Client: My target is a DUF86 domain-containing protein from Hymenobacter, and my binder is a nanobody. How does the starting design sit?

Target: MKEGRIDSRQRLLHMLEAIAEVQGFVAGVSRAEFDLDHRTLFACVRGVEILGEAARHVADEIKAQYPEINWRGIVDLRNFVVHQYFAIDNEALWLVIHDHLPVLKPQLERVLQALSV

Starting nanobody: QVQLQESGGGLVQAGGSLRLSCAASGSRLFFFLAGWYRQAPGKEREFVAGIPLLLADKYADSVKGRFTISRDNAKNTVYLQMNSLKPEDTAVYYCAVSRRYRGGPTTFSDDGMDYWGQGTQVTVSS

Computed backbone of the complex, before any changes:
Amino acid sequence: MKEGRIDSRQRLLHMLEAIAEVQGFVAGVSRAEFDLDHRTLFACVRGVEILGEAARHVADEIKAQYPEINWRGIVDLRNFVVHQYFAIDNEALWLVIHDHLPVLKPQLERVLQALSV
Amino acid sequence: QVQLQESGGGLVQAGGSLRLSCAASGSRLFFFLAGWYRQAPGKEREFVAGIPLLLADKYADSVKGRFTISRDNAKNTVYLQMNSLKPEDTAVYYCAVSRRYRGGPTTFSDDGMDYWGQGTQVTVSS
Repeated sequence: MKEGRIDSRQRLLHMLEAIAEVQGFVAGVSRAEFDLDHRTLFACVRGVEILGEAARHVADEIKAQYPEINWRGIVDLRNFVVHQYFAIDNEALWLVIHDHLPVLKPQLERVLQALSV
Repeated sequence: QVQLQESGGGLVQAGGSLRLSCAASGSRLFFFLAGWYRQAPGKEREFVAGIPLLLADKYADSVKGRFTISRDNAKNTVYLQMNSLKPEDTAVYYCAVSRRYRGGPTTFSDDGMDYWGQGTQVTVSS
């Protein structure tokens, strides 16, 4: 049984769900509102952490088939938006959510589709 | 304020290798884009290699398969491993990084990069 492929498909689903949730948390939210809303900031950081944790558990043979994705960058993404576990970099988090996750999402959808056939 | 310092340039024979380093200092900011550019005398600066945050590295066609960009976030350093060097690779090499960009998170136009190093000379003799 190809256990790594089945598990990796579920990890891709978790990654895409995390992206969708984070995008939903900031839907209709201005940057000024974002900076003042600690609940949304913490929720978005947690979503980014889930994204990275799911990516860590994608099988290495799957990652090797999709070199267009920076898998290590996704795993470490939390480190880009939080300094010293407590200091959220709001600007970095905002840019990740609005600029970087949208270009990542279709690449992850292609991986999921390939794993679902 | 971020300052970039390139190192690792020099004179090398064709077919040889060099590893360029770009150390960032000043702030603990992580950069979303990091890239290497080069400028030969009398030419415009051209893109060599770039490493975006979440997607694959990009390379100019002239260096694909010979050059590898990488980053070490713990050392706040960007590298360019240059193998199978050719005389046409002779140039001043610059590193550049950005947290903000004009063309998007995977676009490496040189007018979109925030911070530039001073450059390091690479000379490849035939």

Consultant: The structures and binding changes here are all computed, not measured. Numbering runs sequentially along each chain, without an antibody scheme.

The nanobody covers a mostly helical surface. In CDR2, Leu53, Leu54 and Ala56 make backbone hydrogen bonds to a target loop at Glu68 and Asn70. In CDR1, Phe30 rests against target Phe80 and His83. In CDR3, Arg99 pairs with target Asp89, while Tyr101 and Pro105 meet target Asp99 and Val103.

Client: What do F32S and L55Q do?

Consultant: Binder Phe32 touches target Ala92, Leu95, Val96 and His100, and binder Leu55 touches target Val103. This design ranks far higher and becomes the parent. Ser32 now hydrogen-bonds to target His100 and Gln55 to target Gln107, while binder Phe30 reaches target Leu95. Matching polar partners probably helps, and serine may leave room for Phe30, but neither replacement can be credited alone.

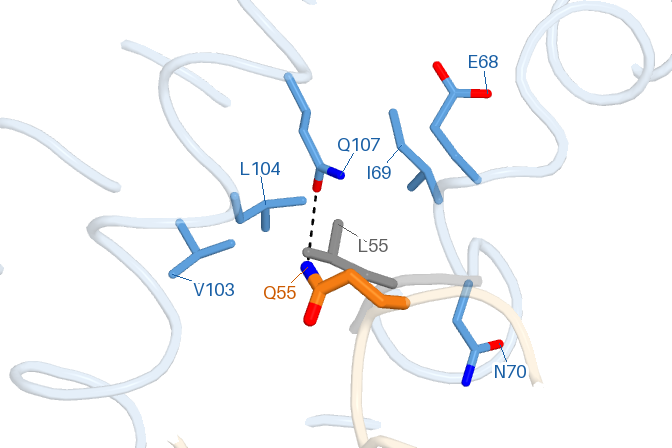
L55Q, with the old side chain gray, the new one orange, and target residues including Val103, Leu104 and Gln107 blue. Each close-up shows one of several predicted models, with close polar atoms joined by dashes; a bond that most other predictions lack is treated as absent in the text.

Client: What about adding A56G, Y101F and S109R?

Consultant: Ala56 bonds to the backbone of target Glu68. Tyr101 lies against target Asp99, His100 and Val103, with a backbone hydrogen bond to Asp99; Ser109 has no lasting contact. The set is expected to enhance affinity, and all three carry into the new parent. Gly56 keeps its backbone bond, while Phe101 touches only target Asp99 and His100. Binder Arg28 gains a salt bridge to target Glu91, and binder Pro105 meets target Val103. Those shifts may help; contacts at the replaced positions don't explain the gain.

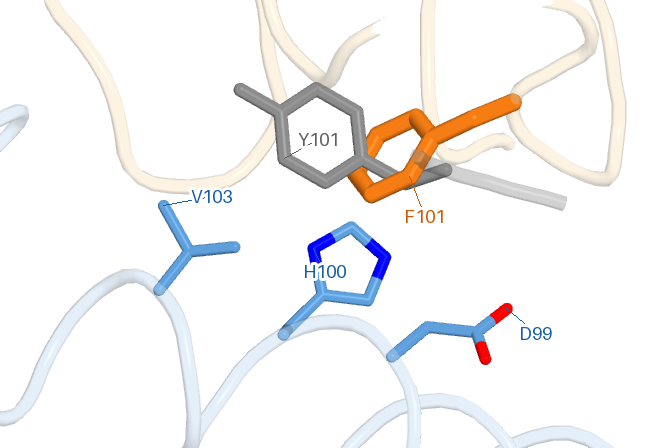
Y101F beside target Asp99, His100 and Val103.

Client: And R28N, F30I and G104P?

Consultant: Arg28 pairs with target Glu91, Phe30 nestles among target Phe80, Ala92, Leu95 and Val96, and Gly104 has no regular partner. The design ranks far lower than the parent. Ile30 only grazes Phe80, Asn28 and Pro104 hold nothing, and binder Arg100 loses target Leu95 and Asp99. Losing both charge pairing and nonpolar burial is the likely cost.

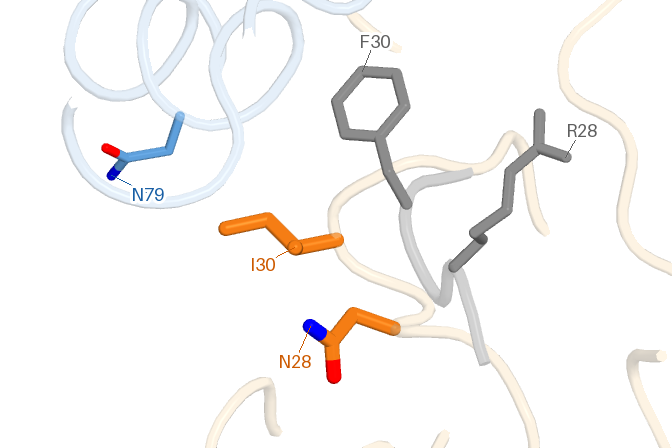
F30I and R28N near target Asn79, with the old binder laid onto the new pose.

Client: How do L29S, F30I and A34M fare?

Consultant: Of these CDR1 residues, only Phe30 consistently engages the target, at that nonpolar patch. Together they are expected to reduce affinity. Ile30 retains just target Phe80, Ser29 brushes target Asp89, and Met34 finds no partner. Isoleucine seems too short to span the patch as the ring does.

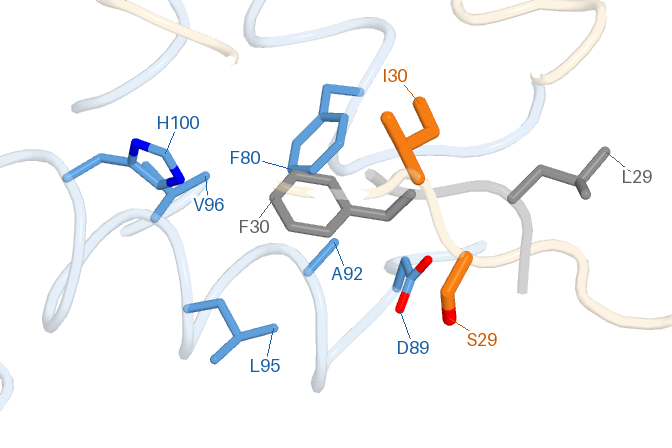
F30I and L29S with target Phe80, Asp89, Ala92, Leu95 and Val96.

Client: Suppose the replacements are R28N, L29S and T107A.

Consultant: Arg28 has its bridge to target Glu91, while Leu29 and Thr107 lack stable contacts. This one ranks lower. Asn28 merely skims target Asp89 and Glu91, and the other two remain unengaged. A neutral amide probably suits those acids less than a long, positive side chain.

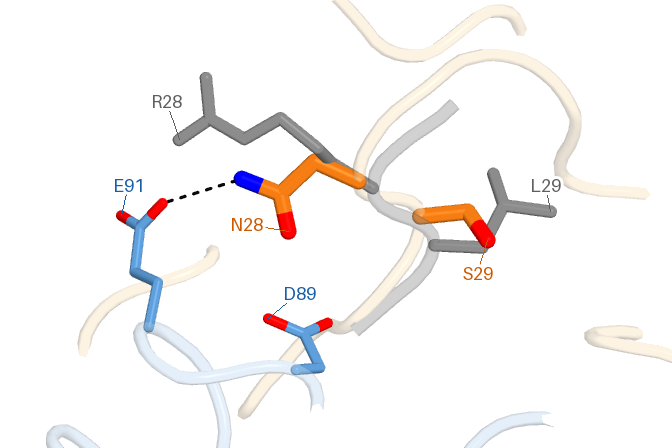
R28N and L29S near target Asp89 and Glu91.

Client: What happens with F30T and F101Y?

Consultant: Phe30 covers the nonpolar patch, and Phe101 touches target Asp99 and His100. They are expected to reduce affinity sharply. Thr30 keeps target Phe80 and Ala92 and hydrogen-bonds to Asp89, but gives up Leu95 and Val96. Tyr101 recovers its earlier contacts. The added hydrogen bonds apparently cannot repay the lost nonpolar contact.

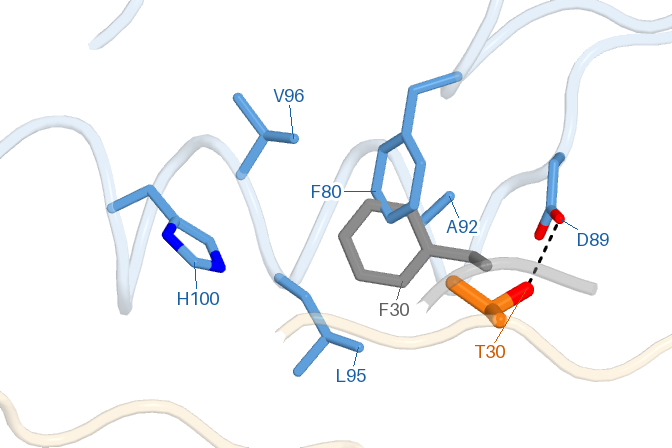
F30T with target Phe80, Asp89, Ala92, Leu95 and Val96.

Client: And F30I, L53Y and F101I together?

Consultant: Phe30 and Phe101 sit as just described. Leu53 lies against target Phe80 and His100, with a backbone bond to Asn70. The design ranks far lower. Its modelled placement is too uncertain to read contacts from, so the cause stays open.

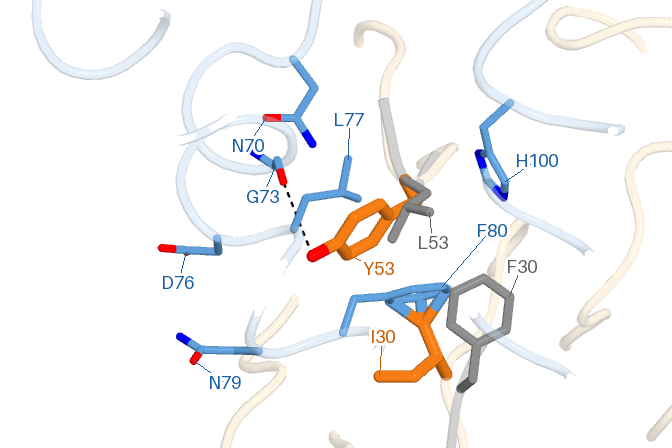
L53Y and F30I with target residues including Asn70, Leu77, Phe80 and His100.

Client: What of P52E, Q55F and R100K?

Consultant: Pro52 has a backbone bond to target Asn70, and Gln55 bonds to target Gln107. Binder Arg100 leans on target Leu95 and pairs with Asp99. Against the parent, this ranks far lower. Glu52 keeps the backbone bond, and Phe55 trades its hydrogen bond for contact with target Val103, Leu104 and Gln107. Lys100 disengages, and binder Ser32 loses its bond to target His100. The missing polar links may be responsible.

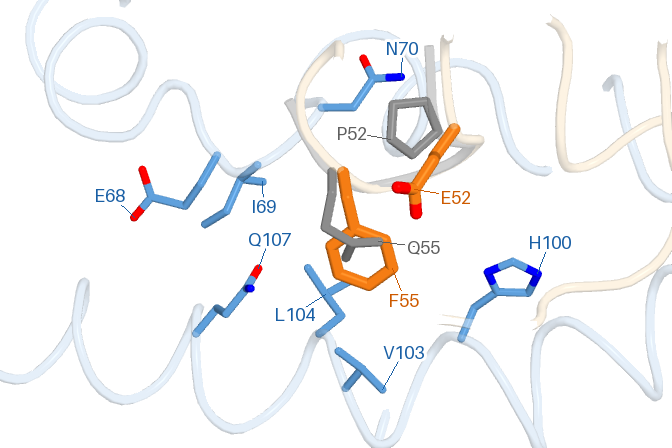
Q55F and P52E near target Glu68, Asn70, Val103, Leu104 and Gln107.

Client: How about F30I with G112N?

Consultant: Phe30 fills its patch, and Gly112 has no persistent contact. The pair is expected to reduce affinity. Asn112 stays free, while Ile30 touches target Phe80, Asp89, Glu91 and Ala92 but misses Leu95 and Val96. That points toward the lost ring, though the glycine replacement could affect CDR3's shape.

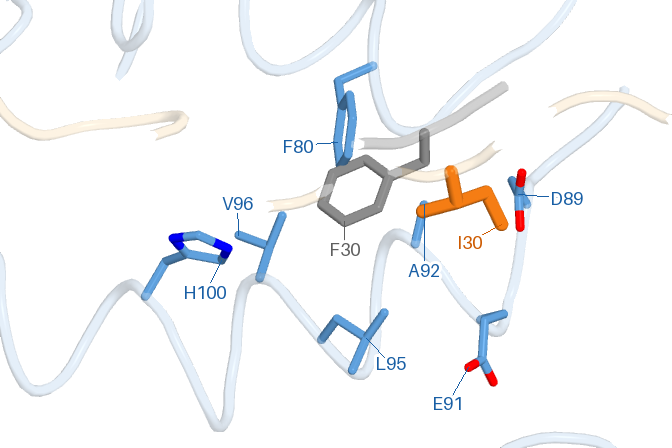
F30I among target Phe80, Asp89, Glu91, Ala92, Leu95 and Val96.

Client: What do R99K and F101W give?

Consultant: Binder Arg99 lies along target Glu91 and Leu95, forming a salt bridge with the former; Phe101 meets target Asp99 and His100. The result ranks far lower. Lys99 keeps the bridge but loses the packing, and Trp101 moves off target Asp99 to touch His100 and Val103. Shape seems to matter even when charge and aromatic character are preserved.

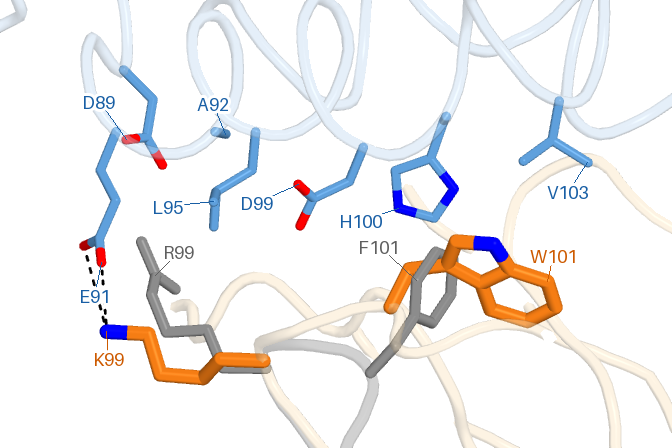
F101W and R99K with target Glu91, Leu95, Asp99, His100 and Val103.

Client: And F30M with L53I?

Consultant: Both old residues touch target Phe80, with Phe30 extending across the patch and Leu53 reaching target Asn70 and His100. This design ranks lower. Ile53 preserves leucine's contacts, but Met30 holds only Phe80, suggesting that a flexible chain substitutes poorly for the flat ring.

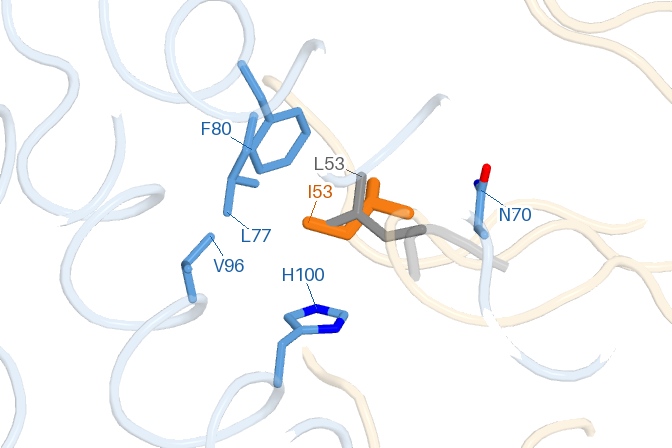
L53I beside target Asn70, Leu77, Phe80 and His100.

Client: What if F30I comes with R100S?

Consultant: Binder Phe30 and Arg100 share target Leu95, and the arginine also pairs with target Asp99. The combination is expected to reduce affinity greatly. Ile30 touches only target Phe80, and Ser100 has no lasting partner. Uncovering Leu95 while breaking the salt bridge probably compounds the damage.

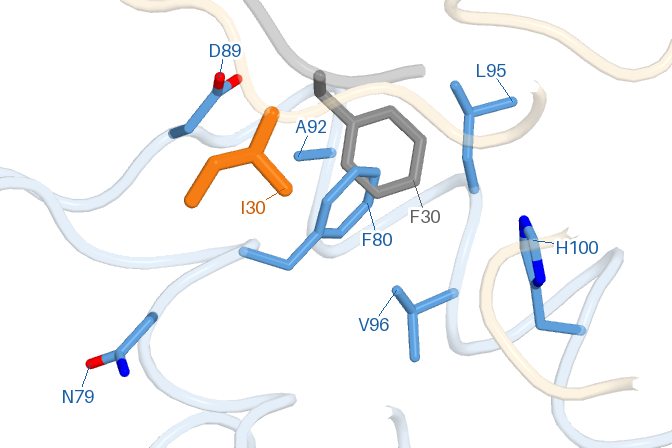
F30I with target residues including Phe80, Ala92, Leu95 and Val96.

Client: How do P52A and R100H compare with the parent?

Consultant: Pro52 bonds through its backbone to target Asn70, and Arg100 holds target Leu95 and Asp99. The design ranks lower. Ala52 keeps the bond, but the new histidine scarcely reaches either of arginine's partners, plausibly because it is shorter and mostly neutral.

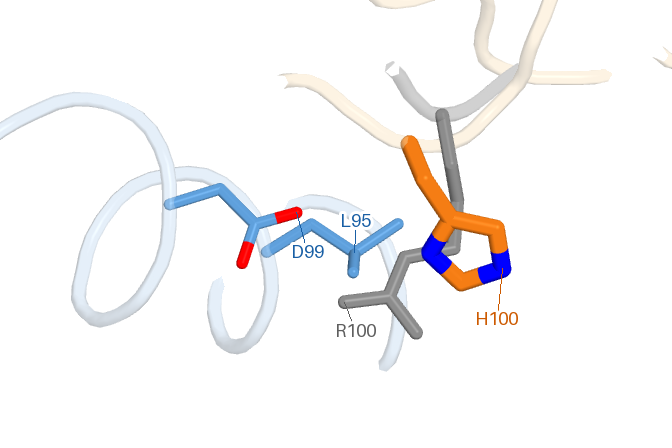
R100H beside target Leu95 and Asp99.

Client: What about L53G and G56Y?

Consultant: Leu53 contacts target Asn70, Phe80 and His100, and Gly56 bonds to the backbone of target Glu68. This ranks far lower, and no reliable binding arrangement emerges. Removing leucine's side chain or crowding CDR2 with tyrosine could be to blame, but that is conjecture.

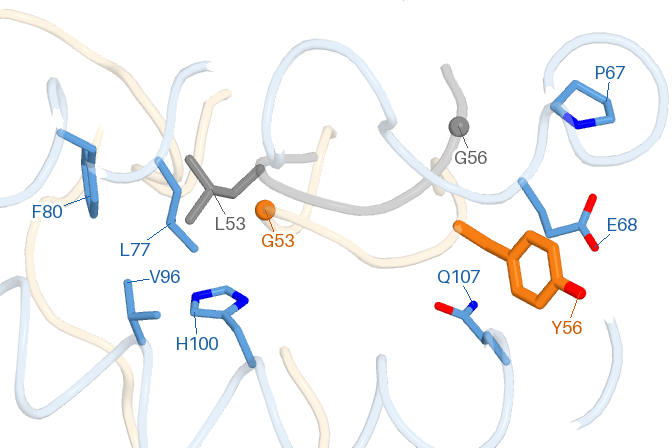
L53G and G56Y with target residues including Pro67, Glu68, Phe80 and His100.

Client: And F30I with S32N?

Consultant: Phe30 spans the nonpolar patch, and Ser32 hydrogen-bonds to target His100. These replacements are expected to reduce affinity substantially. Asn32 keeps that bond and presses against the histidine, while Ile30 retains only target Phe80 and Ala92. Binder Arg100 also loses target Leu95, so poorer coverage there may again contribute.

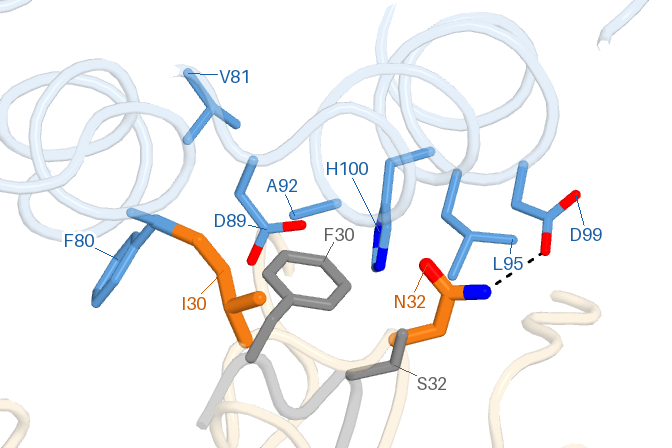
F30I and S32N near target Phe80, Ala92, Leu95 and His100.

Client: Which design comes out best overall?

Consultant: The one carrying F32S, L55Q, A56G, Y101F and S109R. It ranks far higher than the start, and its interface is predicted with confidence.

Its sequence: QVQLQESGGGLVQAGGSLRLSCAASGSRLFFSLAGWYRQAPGKEREFVAGIPLLQGDKYADSVKGRFTISRDNAKNTVYLQMNSLKPEDTAVYYCAVSRRFRGGPTTFRDDGMDYWGQGTQVTVSS

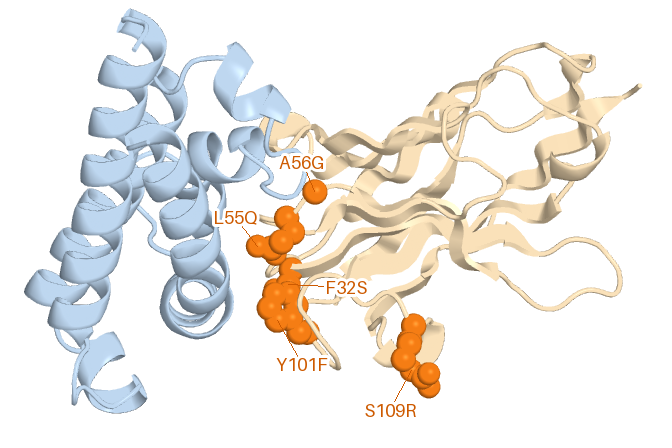
The whole final complex, with the target pale blue, the binder pale orange, and side chains that differ from the start as orange spheres.

Client: So what does this target want from a binder?

Consultant: Replacements come in groups, so individual preferences are inferences. The predictions favor phenylalanine at binder position 30, covering target Phe80, Ala92, Leu95 and Val96. They favor a CDR2 backbone bonded to target Glu68 and Asn70, with binder Leu53 and Leu54 against the neighboring helix.

Around that core, they favor small, polar Ser32 facing target His100, Gln55 facing target Gln107, and Phe101 against target Asp99 and His100. Arginines suit the acidic residues: binder Arg28 and Arg99 at target Glu91, and binder Arg100 at target Asp99.

They argue against nonaromatic replacements at position 30, shortening those arginines even to lysine, and extra bulk in CDR2 or at position 101.